Side-chain substitutions in an antibody Fv against a DUF1830 protein

The target is a DUF1830 domain-containing protein from Leptolyngbyaceae: MNSLSTSVRSALTFGLCCYVNSTPQVQIARIANIENWYFERVVFPGQRLLFEAPDNAHLEIHTGAIASAVLTDTIACSSLKVKSSEG

The starting antibody Fv is: VH: QVQLVQSGAEVKKPGASVKVSCKASGYTSPYYMINWMRQAPGQGLEWMGWIVNDGGLLTYADKFQGRVTFTLDTSISTAYMELSRLRSDDTAVYYCARVDYDIYYDDEAFKIWGQGTLVTVSS VL: DVVMTQSPLSLPVTLGQPASISCRSSQSLFYGEGKSDLHWYLQKPGQSPQLLIYLGSDRFSGVPDRFSGSGSGTDFTLKISRVEAEDVGVYYCMQEIRLRFTFGQGTKLEIK

In silico complex, binder last:
């Protein structure tokens, strides 16, 4: 029972992530590398995006220009995982 | 708190253009998205696209690409939607809706809607 | 595009009785931790739409607790535990995948 569930679910195990747009430009944060799962959000300068993503997800950063956005970065979501808070 | 007030009803002939305004009043976030929808008489809601107030970043729904233009005048907190080459099946109520962004943002649900603007296209 | 399919399209309900509205998407709206990129709106007669439920199950400010949203993946339900006269109108689900929004066809709730 648990072994099948564990194997299948590890590809879809979600972790809490935080991305900060530290640029002066508006961005689109997008995940497109996970089969049958989609994520896309607008992130304004200085804004923190708190989201859940699979461990193997890659966050694409598309940076705003006049009327459009272009890909400027791709970040492994594993590197954005929220650390345990300390008291 | 925030209210969206749209411009008044319009009657247009086929082939003309219409420009609908959507003005925000009250306390507003420094960053926001304006979505545009329309609703033909007796029909459901149809999304037309969005624009954000930073950098002019926008997206149009495929159906309206080439006929619709969104603009913002941030100095007066007003968004505009212009639809060109009007046809009789463009007769609808046009709505704006606003998404405000802050540090606690986690969705793009449309929390604030304008009152709607009836555009009638008839010969 | 993501197709959103609502049922029923017409829902006559006796005052005080429960009501249930279904919404199905053509692809998964799963966001994580019991949330989905799915929102519910009510358009009362002669009014603009208003947000009821966001992220599948979160009630918007001021929405009575007789409204609840549930479901995940592709199948979603809006429930009203006891229908009141003020609940009359058209209910829409909406998805937000890839910042491209689509609505269901609407469910017209009426008191019979």
């Amino acid at each position: 029972m648990n072994s099948l569930s564990t194997s299948v679910r590890s590809a879809l195990t979600f972790g809490l992530c935080c991305y900060v747009n530290s640029t002066p430009q508006v961005q689109i944060a997008r995940i497109a590398n996970i089969e049958n799962w989609y994520f896309e959000r607008v992130v304004f300068p200085g804004q923190r995006l708190l989201f859940e993503a699979p461990d193997n997800a890659h966050l694409e950063i598309h940076t705003g220009a006049i009327a459009s956005a272009v890909l400027t970065d791709t970040i492994a979501c594993s590197s954005l995982k929220v650390k345990s808070s300390e008291g | 708190q925030v209210q969206l007030v749209q411009s008044g009803a319009e009657v247009k002939k086929p082939g003309a253009s219409v420009k609908v305004s959507c003005k925000a009043s009250g306390y507003t976030s420094p960053y926001y998205m304006i979505n545009w929808m329309r609703q033909a008489p007796g029909q459901g809601l149809e999304w037309m696209g969005w624009i954000v107030n930073d950098g002019g970043l926008l997206t149009y729904a495929d159906k309206f690409q080439g006929r619709v233009t969104f603009t913002l005048d941030t100095s007066i907190s007003t968004a505009y939607m212009e639809l060109s080459r009007l046809r009789s099946d463009d007769t609808a109520v046009y709505y704006c809706a606003r998404v405000d962004y802050d540090i606690y943002y986690d969705d793009e649900a449309f929390k604030i809607w304008g009152q709607g603007t009836l555009v009638t296209v008839s010969s | 595009d993501v197709v959103m399919t609502q049922s029923p399209l017409s829902l006559p309900v006796t005052l005080g009785q429960p009501a249930s509205i279904s919404c199905r998407s053509s692809q998964s709206l799963f966001y994580g931790e019991g949330k989905s990129d799915l929102h519910w709106y009510l358009q009362k007669p002669g009014q603009s739409p208003q947000l009821l439920i966001y992220l599948g199950s979160d009630r918007f400010s001021g929405v009575p607790d007789r409204f609840s949203g549930s479901g995940s993946g592709t199948d979603f339900t809006l429930k009203i535990s006891r229908v009141e006269a003020e609940d009359v109108g058209v209910y829409y689900c909406m998805q937000e995948i890839r910042l491209r929004f689509t609505f269901g066809q609407g469910t017209k709730l009426e008191i019979k």

Residues are numbered sequentially along each chain, not by an antibody convention. All structures and outcomes here come from computation, and none has been measured.

The site centres on the target strand carrying Glu40, Arg41 and Val42, with acidic residues from both antibody chains around Arg41. The heavy chain covers target Val26, Ile28 and Phe44, while the light chain reaches target Phe14, Trp37, Tyr38 and Glu52. Each variant is compared with the working design, the best so far, which is initially the starting Fv.

The first variant is heavy-chain E108L, in CDR-H3. The glutamate forms a salt bridge with target Arg41 and a hydrogen bond to the Val42 backbone. Predicted affinity is essentially unchanged. Leucine only grazes Arg41, whose remaining acidic partners may be enough.

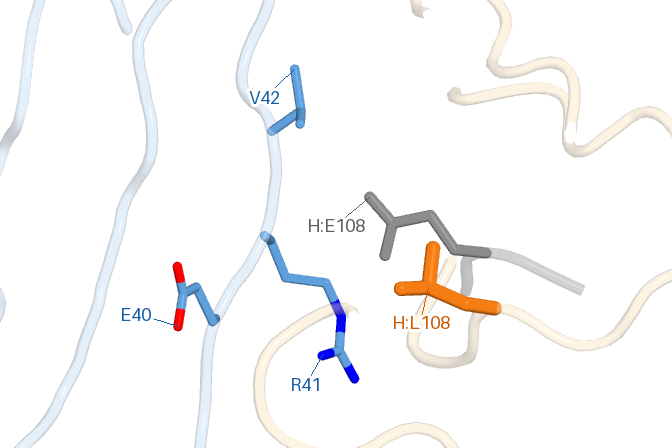
Heavy-chain E108L, with the old side chain gray, the new one orange, and target Glu40, Arg41 and Val42 blue. These views use one predicted model apiece and draw its polar contacts as dashes; only those that persist from model to model count as bonds in the text.

Heavy-chain L57V shortens a CDR-H2 residue lying against target Val26, Ile28, Ser68 and Ala69. The variant is predicted to bind about as well. Valine retains only Val26, suggesting that the longer reach of leucine adds little.

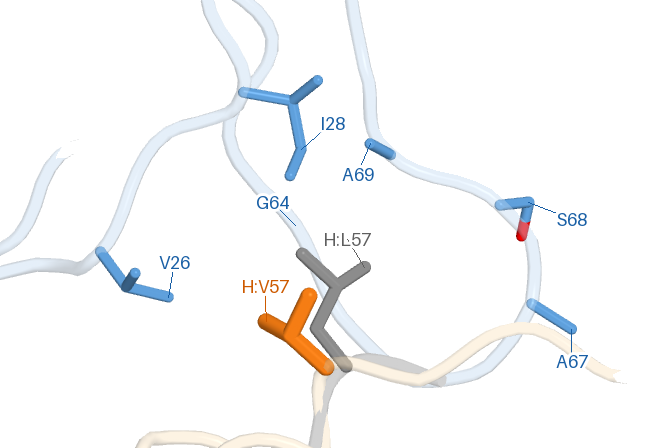
Heavy-chain L57V with target Val26, Ile28, Ser68 and Ala69.

Light-chain S28Y + L99Y alters two loops. Ser28 in CDR-L1 brushes target Asn36, and Leu99 in CDR-L3 rests against target Ile28, Glu40 and Arg41. Predicted affinity decreases sharply. The complex cannot be modelled reliably, and this pair alone does not show which tyrosine is responsible.

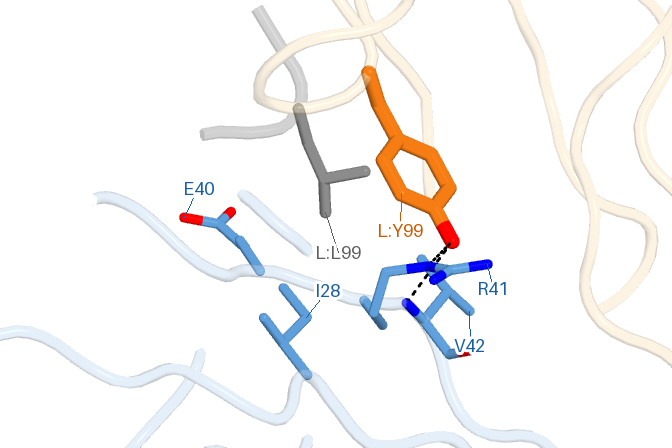
Light-chain L99Y with target Ile28, Glu40, Arg41 and Val42.

Heavy-chain Y31F removes the hydroxyl from a CDR-H1 ring that contacts target Phe44 and Pro45. Predicted affinity holds steady. Phenylalanine keeps the same partners, so the hydroxyl appears dispensable on this nonpolar patch.

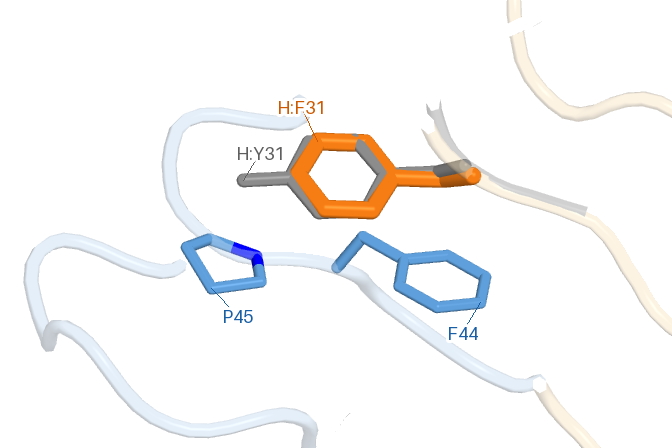
Heavy-chain Y31F beside target Phe44 and Pro45.

Light-chain S28G removes the small side chain that skims target Asn36. There is little change in predicted binding. Glycine lightly touches target Tyr38 instead, so one marginal contact seems to replace another.

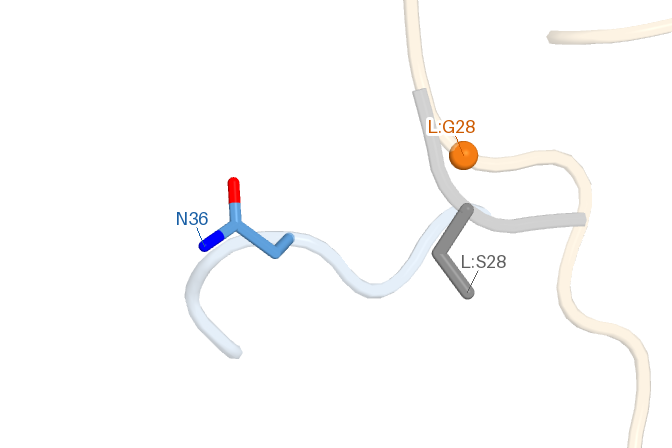
Light-chain S28G near target Asn36.

Light-chain Y31N replaces a CDR-L1 ring lying on target Phe39 and Arg41 with a small amide. Predicted affinity stays about level. Asparagine makes only glancing contact with target Trp37 and Arg41, and the contacts do not explain why the lost packing costs so little.

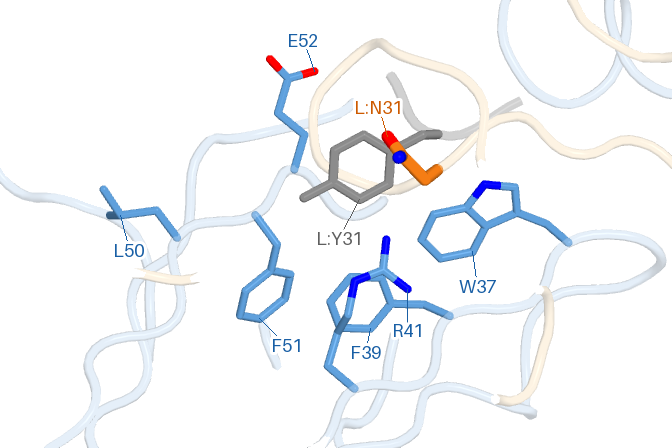
Light-chain Y31N with target Trp37, Phe39 and Arg41.

In heavy-chain I103L + light-chain L99I, two side chains become their isomers. Ile103 in CDR-H3 contacts target Arg48, while Leu99 meets target Ile28, Glu40 and Arg41. The pair is predicted to bind much as before. Leu103 makes a backbone hydrogen bond with Arg48, and Ile99 packs only against Glu40. Different branching at the same size seems tolerable, at least in combination.

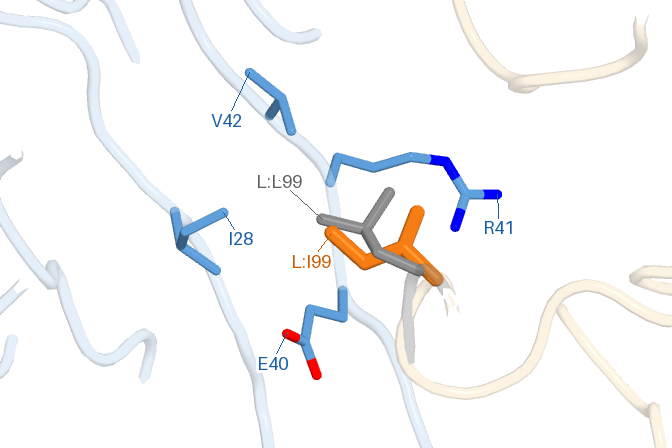
Light-chain L99I with target Ile28, Glu40, Arg41 and Val42.

Light-chain L99R puts a long, positive side chain where leucine touches target Ile28, Glu40 and Arg41. This variant is predicted to bind worse. No dependable pose emerges, but arginine may be too long, and repulsion from Arg41 could offset any attraction to Glu40.

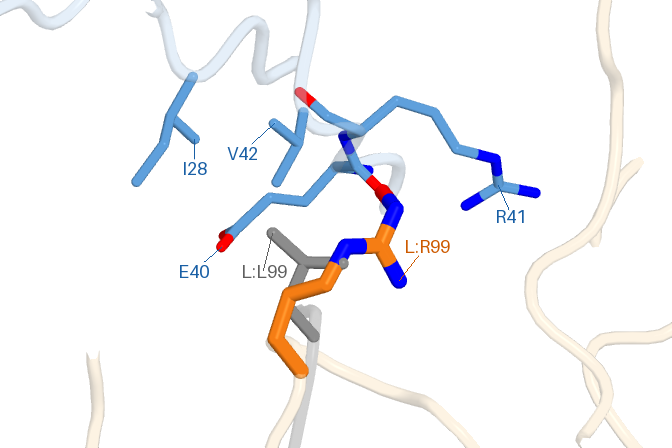
Light-chain L99R with target Ile28, Glu40, Arg41 and Val42.

Light-chain D37V + L99H changes the same leucine along with a CDR-L1 aspartate that forms a salt bridge to target Arg41. Predicted affinity hardly moves. Val37 loses the bridge, while His99 lies against target Glu40 and Arg41 and hydrogen-bonds to Glu40. The compact ring apparently fits, although a gain at one position could mask a loss at the other.

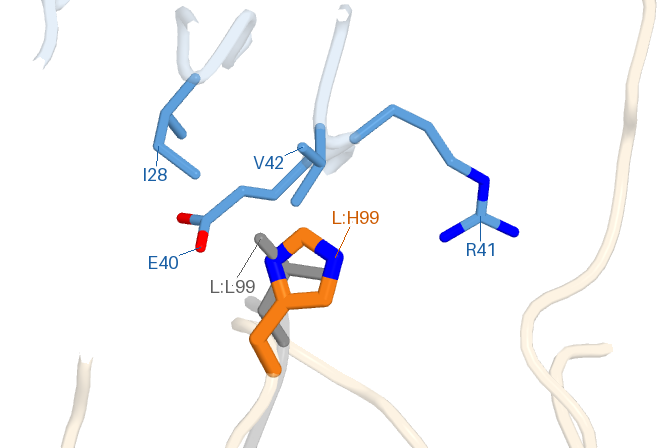
Light-chain L99H with target Ile28, Glu40, Arg41 and Val42.

Light-chain G32K adds a side chain in CDR-L1, where glycine scarcely reaches target Glu52. Predicted affinity increases, and this variant replaces the starting Fv as the working design. Lysine packs against Glu52 and forms a salt bridge with it, while light-chain Glu33 no longer holds its like charge nearby. Added packing, more favorable charges or both may account for the gain.

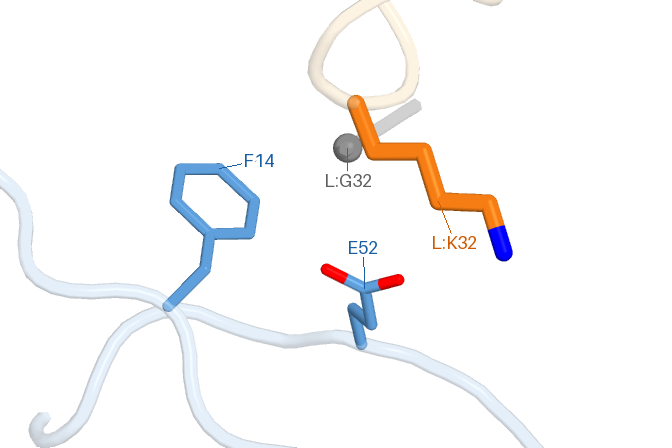
Light-chain G32K beside target Phe14 and Glu52.

Light-chain L99Y is now made alone, replacing the leucine against target Ile28, Glu40 and Arg41. The variant is predicted to bind far worse. Tyrosine contacts target Glu40, Arg41 and Val42 and hydrogen-bonds to the Val42 backbone, but loses Ile28. The salt bridge from light-chain Glu96 to Arg41 also disappears. The large ring probably crowds the centre of the interface, which could also explain the result for S28Y + L99Y.

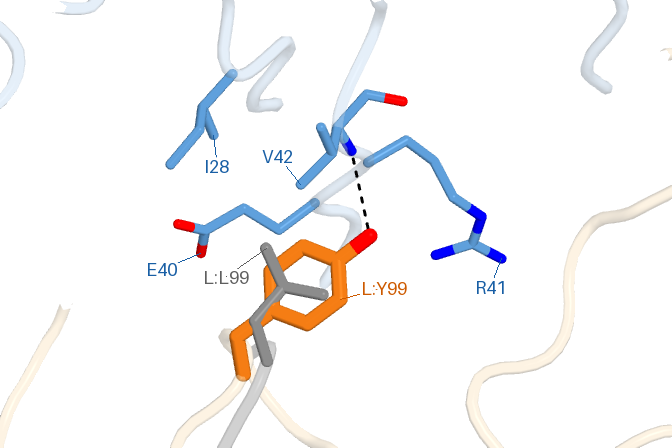
Light-chain L99Y among target Ile28, Glu40, Arg41 and Val42.

Heavy-chain W50L replaces a CDR-H2 tryptophan that only brushes target Ile28 in the working design. Predicted affinity decreases. Leucine contacts target Ile66, and heavy-chain Leu57 shifts from target Ser68 and Ala69 to Ala65 and Ile66. The broad indole may therefore matter for positioning its neighbors.

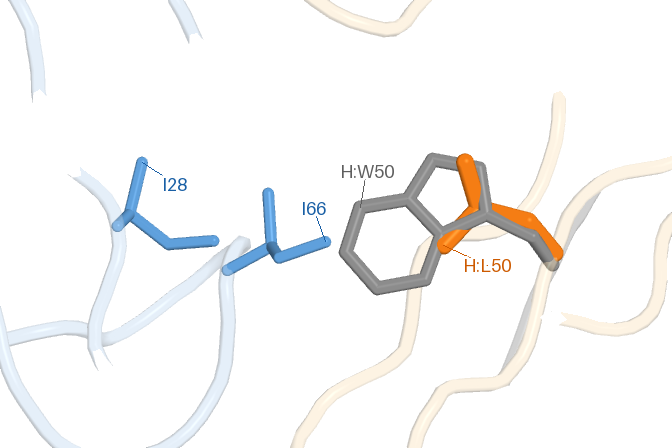
Heavy-chain W50L with target Ile28 and Ile66.

Heavy-chain G56D introduces a charge in CDR-H2, where glycine skims target Ala65, Ile66 and Ala67. Predicted binding is about the same. Aspartate just reaches Ala65 and Ile66, and its charge probably remains in solvent.

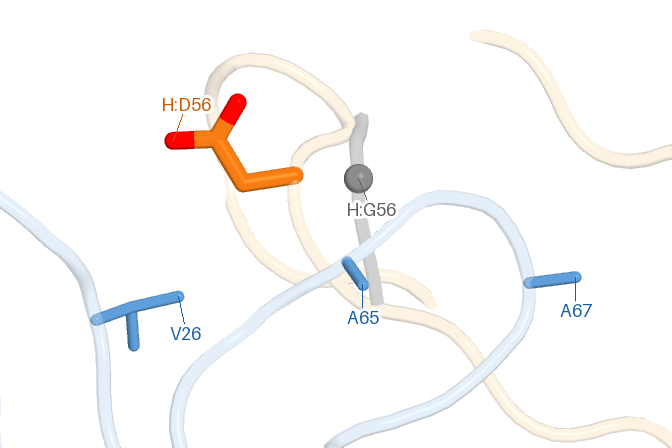
Heavy-chain G56D near target Val26, Ala65 and Ala67.

Heavy-chain I103V trims a residue now in faint contact with target Gln47 and Arg48. The substitution is neutral for predicted affinity. Valine still grazes Arg48, consistent with a peripheral position that accepts several aliphatic shapes.

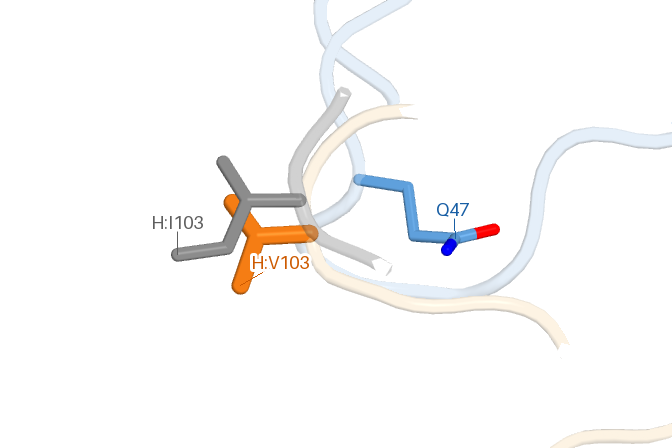
Heavy-chain I103V near target Gln47.

Light-chain L99F places a ring without a hydroxyl where leucine meets target Ile28, Glu40 and Arg41. It is predicted to bind worse. Phenylalanine keeps those partners and adds target Val42, so the contacts alone do not explain the decline. Excess bulk is a plausible cause, and would fit the greater loss with tyrosine.

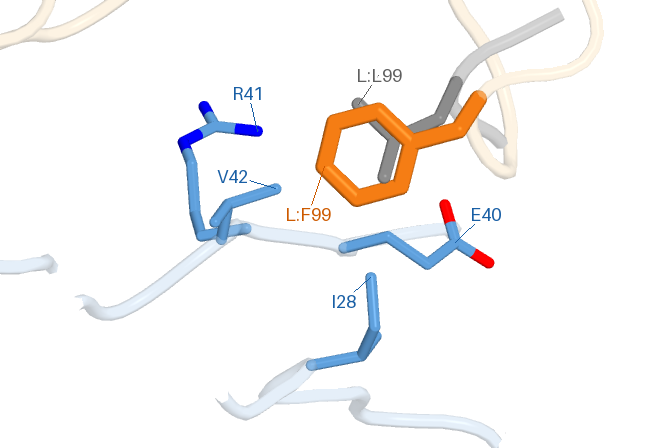
Light-chain L99F with target Ile28, Glu40, Arg41 and Val42.

Heavy-chain G56T puts a branched, polar residue in place of the glycine that skirts target Ala65 to Ala67. Predicted affinity shows no clear change. Threonine touches target Val26, Gly64 and Ala65 only lightly, apparently too little to matter.

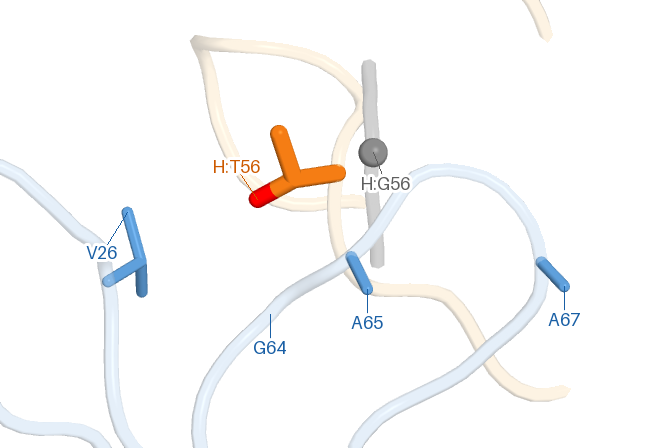
Heavy-chain G56T near target Val26, Gly64, Ala65 and Ala67.

Heavy-chain Y101W + light-chain K32V changes both sides of the site. Tyr101 in CDR-H3 rests on target Val42 and Phe44, and Lys32 packs and pairs with target Glu52. The variant is predicted to bind better, and both substitutions enter the working design. Trp101 lies against Phe44, while Val32 gives up the salt bridge but contacts target Phe14 as well as Glu52. Light-chain Glu96 also loses its bridge to target Arg41. Nonpolar packing on the two phenylalanines may be the reason, though neither substitution can be credited separately. A positive charge at position 32 appears not to be essential.

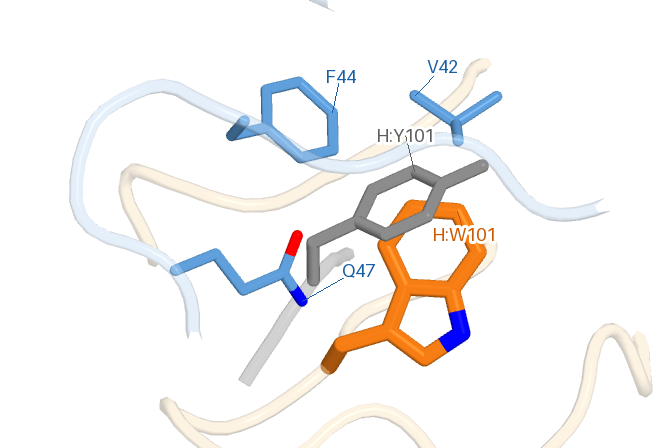
Heavy-chain Y101W with target Val42, Phe44 and Gln47.

Light-chain E96T replaces that CDR-L3 glutamate, which now only grazes target Arg41. Predicted affinity increases, and the substitution is carried forward. Threonine lightly touches target Glu40 and Arg41, while heavy-chain Glu108 gains packing against Arg41. A likely explanation is that a small, neutral residue is easier to accommodate near Glu40 than a poorly paired carboxylate.

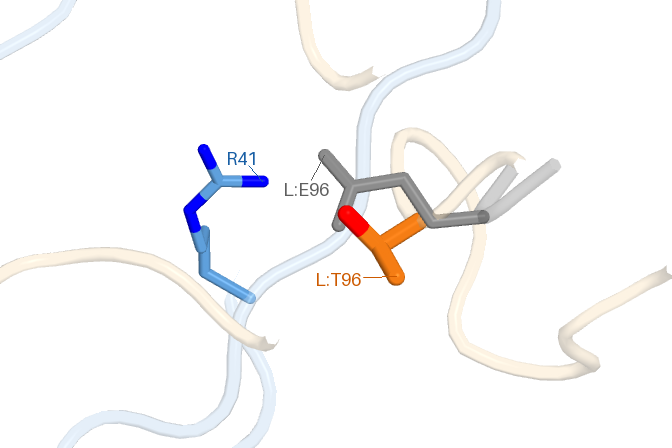
Light-chain E96T beside target Arg41.

This variant is the best overall and is predicted to bind far better than the start, with a confidently modelled interface. It differs from the starting Fv by heavy-chain Y101W and light-chain G32V + E96T.

Its sequence is: VH: QVQLVQSGAEVKKPGASVKVSCKASGYTSPYYMINWMRQAPGQGLEWMGWIVNDGGLLTYADKFQGRVTFTLDTSISTAYMELSRLRSDDTAVYYCARVDWDIYYDDEAFKIWGQGTLVTVSS VL: DVVMTQSPLSLPVTLGQPASISCRSSQSLFYVEGKSDLHWYLQKPGQSPQLLIYLGSDRFSGVPDRFSGSGSGTDFTLKISRVEAEDVGVYYCMQTIRLRFTFGQGTKLEIK

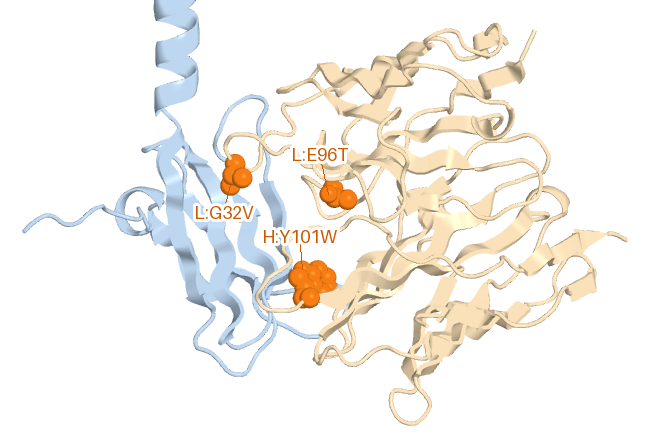
The final complex, with the target pale blue, the Fv pale orange and the side chains that differ from the start as orange spheres.

At the centre of this site, the predictions favor a medium-sized residue such as leucine at light-chain position 99, against target Ile28, Glu40, Arg41 and Val42. Heavy-chain Glu108 and light-chain Asp37 supply salt bridges to Arg41, although each was replaceable while the other and light-chain Glu96 were present. Once Glu96 has lost its own bridge, neutral threonine is preferred there.

On the flanks, the predictions favor aromatic rings at heavy-chain positions 31 and 101 over target Phe44, and a side chain at light-chain position 32 that can pack against target Glu52. Trp101 with Val32 is the best pairing tried. Heavy-chain positions 56, 57 and 103 tolerate the modest changes made to them. The substitutions to avoid are leucine in place of heavy-chain Trp50, and arginine, phenylalanine or especially tyrosine at light-chain position 99.